Shaping an antibody against TrbC

The target is TrbC from Gammaproteobacteria, possibly a single domain of it: MMDSMLPPAGNDAGWQEKARAMIQALVFSLVYKCRREGTVMSQRTIQAHLPLRAIAKLYIQSVEQQWHEDAQLPLKNYLGTLSGFDLAKVDSPEEWATTALDQHGFLIQQFTRMLALFNDT

The starting antibody Fv is: VH: QVQLRESGPGLVKPSQTLSLTCTVSGDPISLGVYVWNWIRQRPGRGLEWIGYINGGELTIYNPSLRSRIAISLETAKNQLSLRLSSVSAADTAIYYCARGIYGRSGGKFFSYIEFWGQGTLVTVSS VL: DIQMTQSPSSLSASVGDRVTITCRASHNVSKKLNWYQQKPGKAPKLLIYAASTLQSGVPSRFSGSGSRTDFTLTISSLQPEDFAAYYCQQRVTNSYTFGQGTRLEIK

The site spans a helical surface from Thr98 to Arg113, along with patches around Trp15, Leu52 and Pro93. All structures and outcomes here are model predictions, not experimental results. Numbering is sequential along each chain, and residues without a chain label belong to the target. Each mutant is built on the best design so far, called the reference.

We begin with heavy-chain p.Gly55Ile and p.Arg104Thr and light-chain p.Asn94Val. The glycine grazes Pro51, the arginine lies against Trp15 and Phe106 and forms a salt bridge with Asp12, and the asparagine rests on Thr98. The predicted interaction is preserved, and the reference stays. Threonine keeps only Phe106, while the other positions keep their contacts, suggesting that the salt bridge is dispensable.

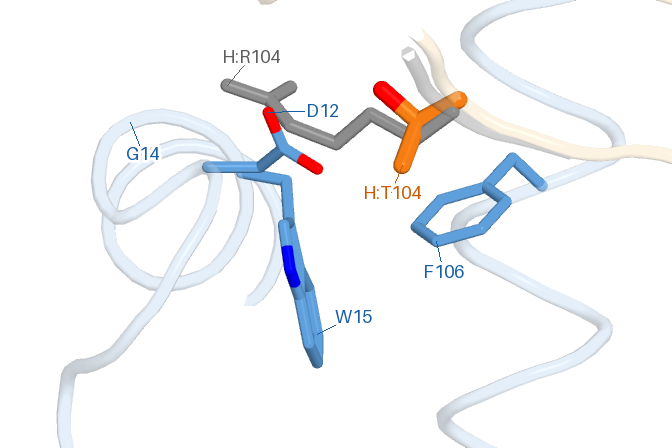
Heavy-chain p.Arg104Thr near Asp12, Trp15 and Phe106, with the old side chain gray, the new one orange and target residues blue. Dashes in these pictures mark polar contacts in a single prediction; the text follows the consensus of the predictions, so the two can differ.

Next come heavy-chain p.Leu31Thr, p.Tyr34Arg and p.Tyr102Asn with light-chain p.Asn94Tyr. Heavy-chain Tyr102 covers Asp102, Gly105, Phe106 and Gln109. The other old residues skim Pro51, brush Gln109 and Arg113, and rest on Thr98, respectively. Together these are a major setback for predicted binding, and no reliable pose emerges. Losing the central aromatic ring is a plausible cause, though not an isolated one.

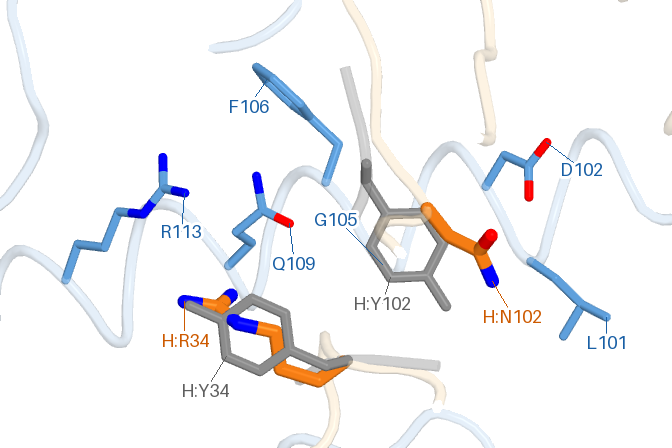
Heavy-chain p.Tyr102Asn and p.Tyr34Arg, overlaid on the earlier pose near Asp102, Phe106, Gln109 and Arg113.

Another mutant combines heavy-chain p.Pro28Ser, p.Gly56Asp and p.Arg104Leu with light-chain p.Ser30Glu. The glycine just reaches Pro51 and Arg53, the arginine pairs with Asp12, and the other two make no lasting contact. The modeled complex suggests tighter binding, so this becomes the reference. Aspartate nestles against Pro51, Leu52 and Arg53, hydrogen bonding to the backbone of the latter two. Leucine gives up the salt bridge but still meets Asp12, Trp15 and Phe106. Backbone anchoring and a nonpolar fit may outweigh the losses, which include light-chain Lys32's salt bridge to Asp102.

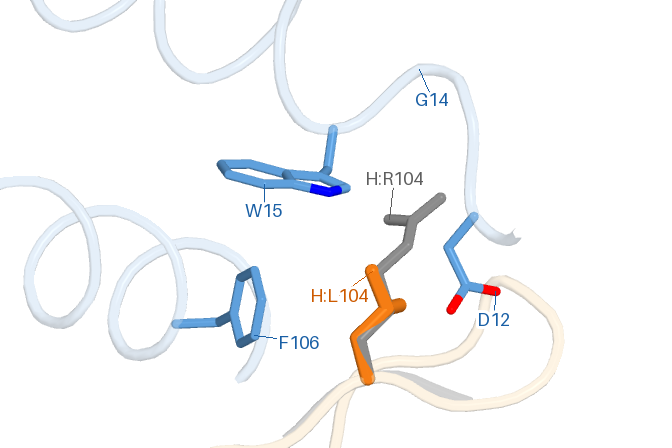
Heavy-chain p.Arg104Leu near Asp12, Trp15 and Phe106.

Heavy-chain p.Gly103Ala and p.Phe110Leu replace residues that only brush Phe106 and Asp102, respectively. The predicted strength of binding shrinks sharply. Both light contacts remain, so the interface offers little explanation; the shape of the binding loop may be involved.

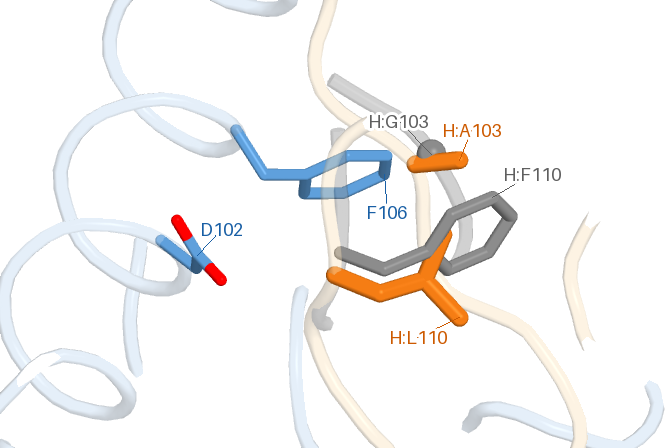
Heavy-chain p.Gly103Ala and p.Phe110Leu near Phe106 and Asp102.

Heavy-chain p.Phe109Leu alters a ring set against Trp15, Asp102, Gln103 and Phe106, while light-chain p.Asn94Ser alters a side chain now hydrogen bonded to Thr98. In this mutant, the modeled interaction is weakened. Leucine keeps the same neighbors, but serine hardly reaches Thr98. Lost aromatic packing or the lost hydrogen bond could be responsible, despite new bonds elsewhere.

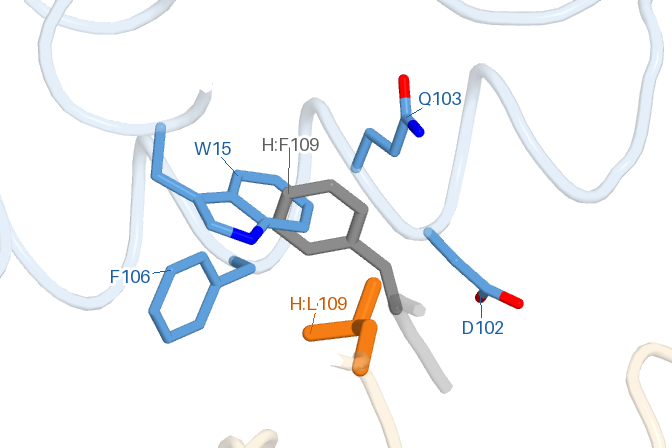
Heavy-chain p.Phe109Leu near Trp15, Asp102, Gln103 and Phe106.

Heavy-chain p.Leu58Ile comes with light-chain p.Thr93Ser. The leucine sits against Pro93, Trp96 and Leu101, and the threonine has no regular partner. The pair is an improvement for predicted binding and is carried forward. The contacts are unchanged, so the reason is unclear, though isoleucine's branching may suit this hydrophobic patch.

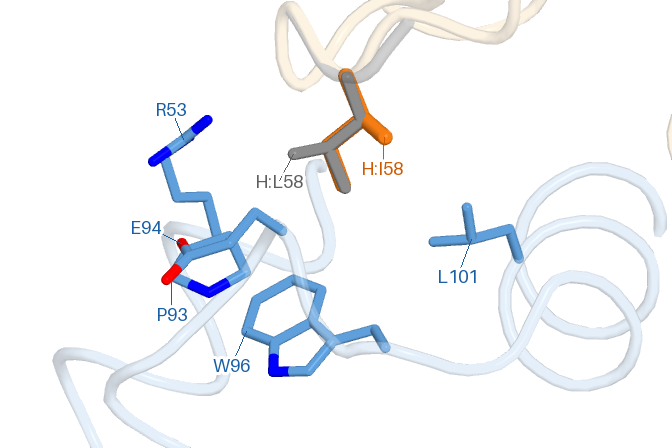
Heavy-chain p.Leu58Ile near Pro93, Trp96 and Leu101.

Heavy-chain p.Leu104Arg, beside Asp12, Trp15 and Phe106, joins light-chain p.Arg91Val and p.Val92Tyr. Light-chain Arg91 pairs with Asp102, while its neighbor makes no stable contact. The modeled complex suggests essentially unchanged binding, and the reference holds. The Asp12 salt bridge returns as the Asp102 bridge disappears, possibly an even trade, and the tyrosine finds no partner.

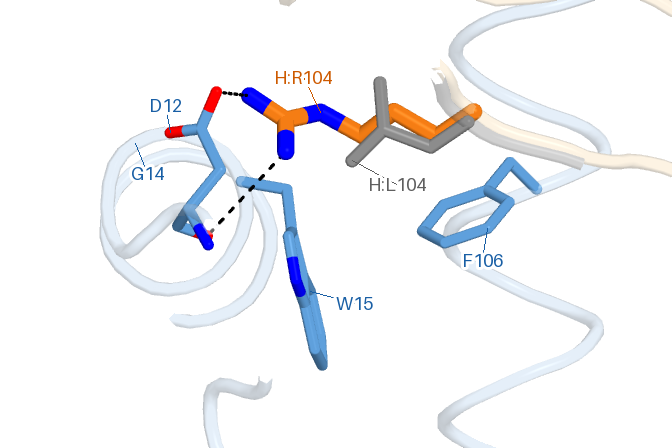
Heavy-chain p.Leu104Arg near Asp12, Trp15 and Phe106.

Now consider heavy-chain p.Val33Leu, p.Ile101Thr and p.Ser111Thr. The valine contacts Ile108, Gln109 and Thr112, the isoleucine leans on Gln109, and the serine grazes Asp102. The predicted strength of binding grows, giving a new reference. Leucine packs against Ile108 and Thr112, and both its backbone and heavy-chain Thr101 hydrogen bond to Gln109. Heavy-chain Tyr102 loses its own bond to Gln109, while heavy-chain Ile60 gains contact with Thr98. Better matching of polar and nonpolar surfaces may explain the gain.

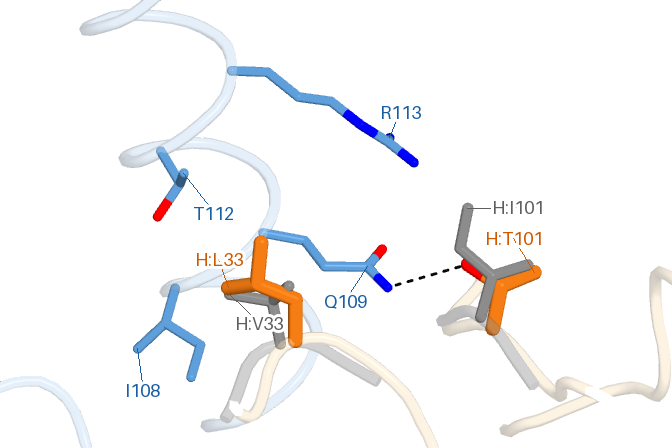
Heavy-chain p.Val33Leu and p.Ile101Thr near Ile108, Gln109 and Thr112.

Heavy-chain p.Ser28Pro, p.Asp56Ser, p.Ile58Val and p.Leu104Arg follow. The old serine makes no steady contact, the aspartate holds Pro51 through Arg53, the isoleucine covers the Trp96 patch, and the leucine meets Asp12, Trp15 and Phe106. The predicted interaction is weakened. The new serine keeps the hydrogen bonds but loses packing against Pro51 and Leu52, and valine misses Trp96. Thinner packing may cost more than the restored Asp12 salt bridge provides.

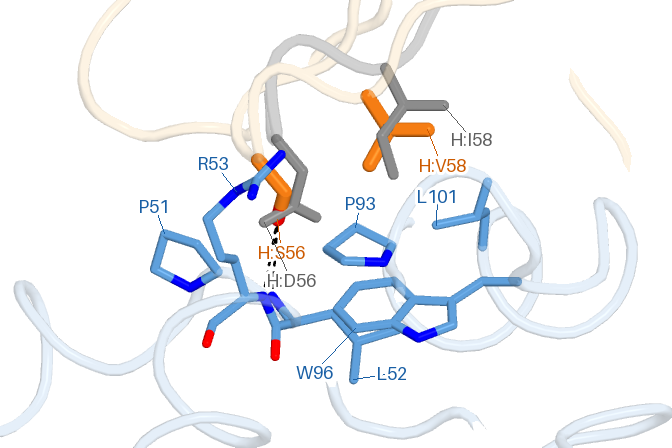
Heavy-chain p.Asp56Ser and p.Ile58Val near Pro51, Leu52, Arg53, Trp96 and Leu101.

Heavy-chain p.Leu33Val, p.Ile58Leu, p.Thr101Ile and p.Leu104Arg restore starting residues at positions touching Ile108, Trp96, Gln109 and Trp15, respectively. This is a setback for predicted binding. Arginine bonds to Asp12, but the Trp96 contact disappears, as do the Gln109 hydrogen bonds from heavy-chain positions 33 and 101. Those losses probably matter, even though heavy-chain Tyr102 regains its bond to Gln109.

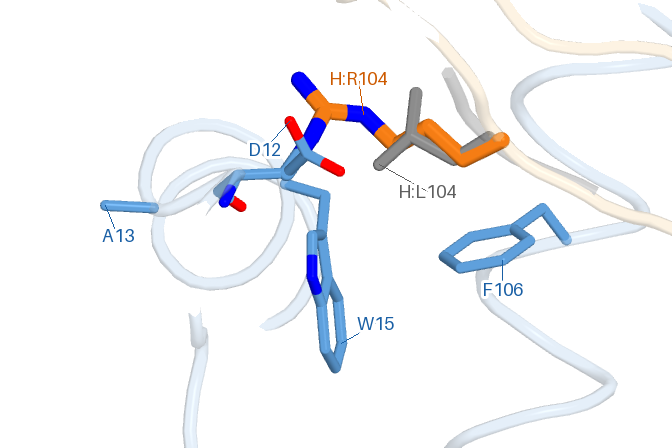
Heavy-chain p.Leu104Arg near Asp12, Ala13, Trp15 and Phe106.

Another combination is heavy-chain p.Leu33Gln, p.Tyr52Ser, p.Gly107His and p.Phe109Asn. The leucine covers Ile108 and Thr112, the tyrosine skims Thr98 and Asp102, the glycine's backbone bonds to Asp12, and the phenylalanine adjoins Trp15 and Phe106. The modeled complex suggests much looser binding. Glutamine loses Thr112, serine loses contact, histidine bonds to Asn11 and Trp15 instead, and asparagine loses Phe106. New hydrogen bonds apparently cannot replace the hydrophobic packing.

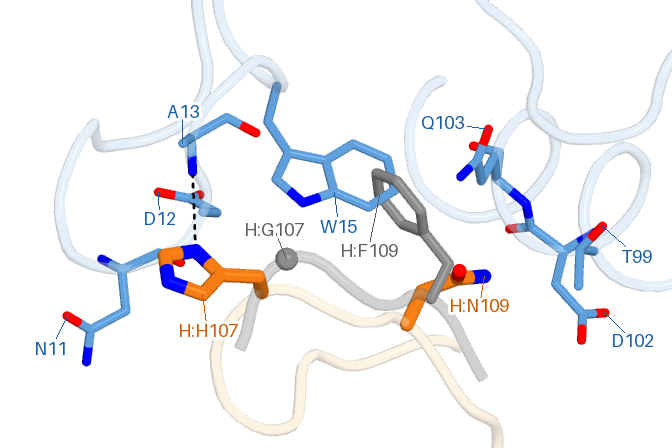
Heavy-chain p.Phe109Asn and p.Gly107His near Asn11, Trp15, Asp102 and Gln103.

Heavy-chain p.Tyr52Asp and p.Gly107Ala change the same tyrosine near Thr98 and Asp102 and the glycine bonded to Asp12. The predicted strength of binding falls steeply, with no dependable pose. The aspartate might repel Asp102, or the loop might need glycine's flexibility. These positions only ever change together, so their effects cannot be separated.

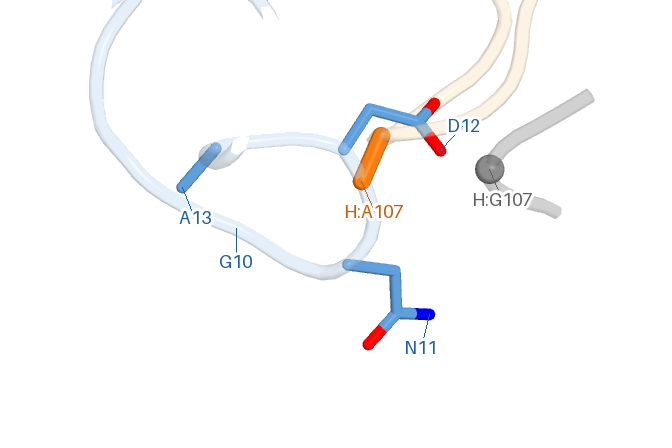
Heavy-chain p.Gly107Ala, overlaid on the earlier pose near Asn11 and Asp12.

Heavy-chain p.Gly103Ala, at the glycine grazing Phe106, is paired with light-chain p.Val92Tyr, at a position without steady contact. The predicted interaction is preserved, and the reference stays. Neither residue gains a partner. Since alanine is tolerated here, heavy-chain p.Phe110Leu becomes the likelier cause of the earlier drop, although the backgrounds differ.

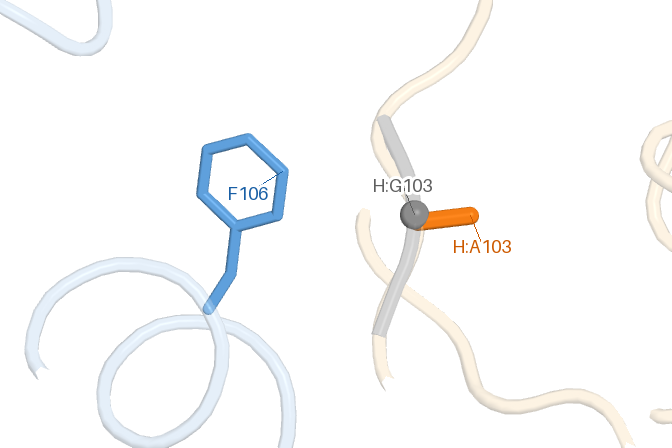
Heavy-chain p.Gly103Ala beside Phe106.

Heavy-chain p.Asp56Ile, p.Leu104Tyr and p.Lys108Asn replace the aspartate bonded to Leu52 and Arg53, the leucine beside Trp15 and Phe106, and a lysine with no regular partner. They are a setback for predicted binding. Tyrosine keeps the leucine's contacts, but isoleucine only skims Leu50, Pro51 and Ile108, and heavy-chain Ile58 loses Trp96. A nonpolar side chain cannot hydrogen bond to the target backbone, which likely contributes.

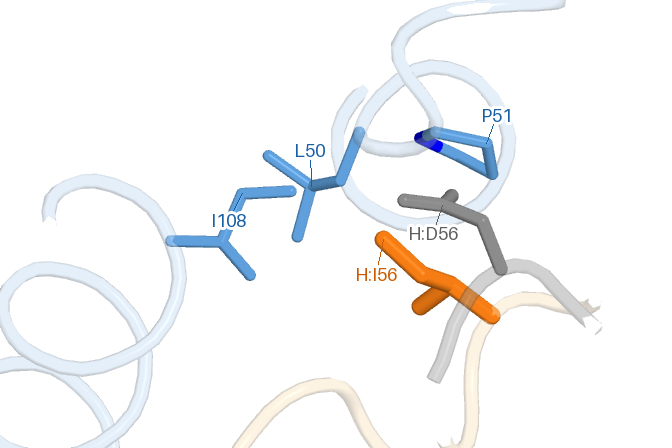
Heavy-chain p.Asp56Ile near Leu50, Pro51 and Ile108, with the old binder overlaid on the new pose.

Heavy-chain p.Gly32Leu, at a glycine just reaching Ile108, accompanies heavy-chain p.Leu104Arg beside Asp12, Trp15 and Phe106. The modeled complex suggests looser binding. The new leucine packs against Leu50, Pro51 and Ile108, and arginine restores the salt bridge. These added contacts do not explain the decline; replacing glycine might strain the loop.

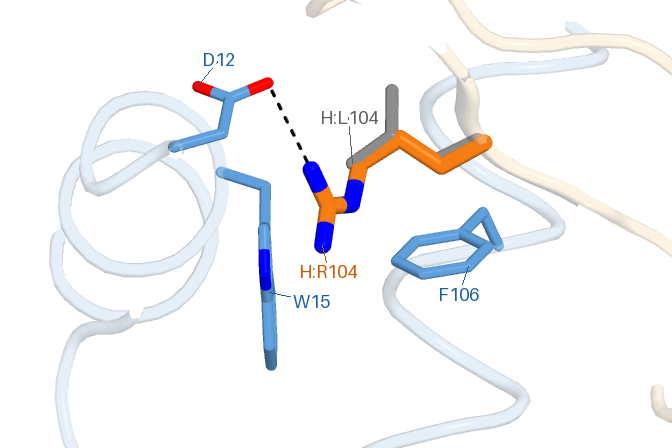
Heavy-chain p.Leu104Arg with Asp12, Trp15 and Phe106.

Heavy-chain p.Leu33Lys, p.Asp56Tyr and p.Phe110Tyr alter the leucine on Ile108 and Thr112, the aspartate on Leu52 and Arg53, and the phenylalanine brushing Asp102. The predicted strength of binding shrinks greatly, and the model finds no convincing pose. A charge on a hydrophobic patch, a bulky ring at the backbone anchor or a disturbed loop could each contribute.

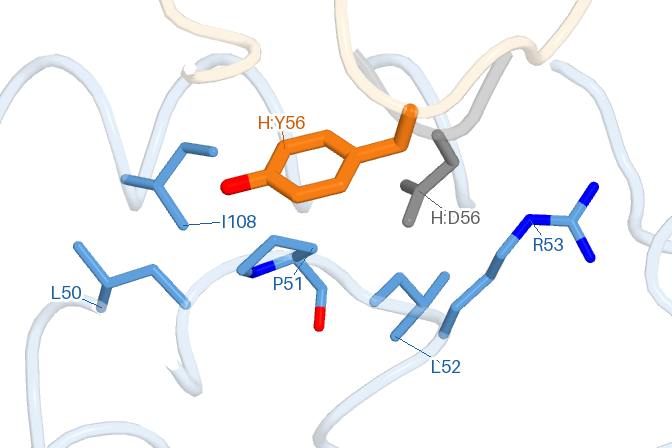
Heavy-chain p.Asp56Tyr, overlaid on the earlier pose near Pro51, Leu52 and Arg53.

The best design carries heavy-chain p.Pro28Ser, p.Val33Leu, p.Gly56Asp, p.Leu58Ile, p.Ile101Thr, p.Arg104Leu and p.Ser111Thr, plus light-chain p.Ser30Glu and p.Thr93Ser. It is predicted to bind far better than the start, with a confidently modeled interface.

Its sequence is: VH: QVQLRESGPGLVKPSQTLSLTCTVSGDSISLGLYVWNWIRQRPGRGLEWIGYINGDEITIYNPSLRSRIAISLETAKNQLSLRLSSVSAADTAIYYCARGTYGLSGGKFFTYIEFWGQGTLVTVSS VL: DIQMTQSPSSLSASVGDRVTITCRASHNVEKKLNWYQQKPGKAPKLLIYAASTLQSGVPSRFSGSGSRTDFTLTISSLQPEDFAAYYCQQRVSNSYTFGQGTRLEIK

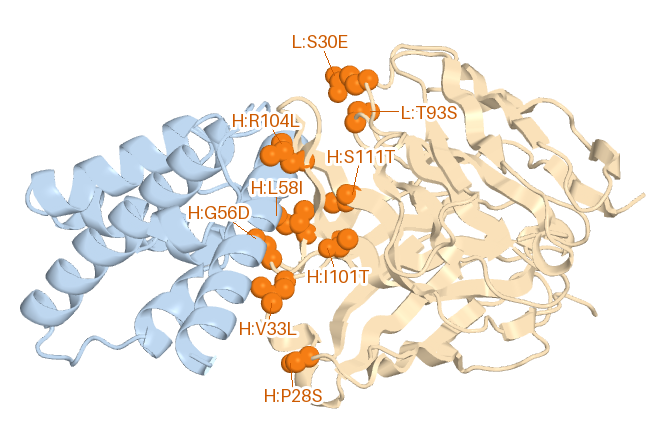
The final complex, with the target pale blue, the binder pale orange and side chains that differ from the start as orange spheres.

The predictions favor hydrophobic packing secured by well-placed hydrogen bonds, though no substitution is tested alone. On the heavy chain, they favor Leu33 against target Ile108 and Thr112, Ile58 against target Pro93, Trp96 and Leu101, and Tyr102, Leu104 and Phe109 around target Phe106, with the latter two also meeting target Trp15. Small polar side chains suit the other anchors: heavy-chain Asp56 for the backbone of Leu52 and Arg53, heavy-chain Thr101 for Gln109, and light-chain Asn94 for Thr98. Light-chain Arg91 supplies a salt bridge to Asp102, though a mutant lacking it holds level.

The predictions argue against polar replacements at heavy-chain positions 33 and 109, and against large nonpolar or aromatic ones at heavy-chain position 56. Restoring the Asp12 salt bridge never accompanies a gain. They also favor leaving heavy-chain Gly32, Tyr52, Gly107 and Phe110 alone: their contacts are modest, yet every mutant that changes them is predicted to bind less well.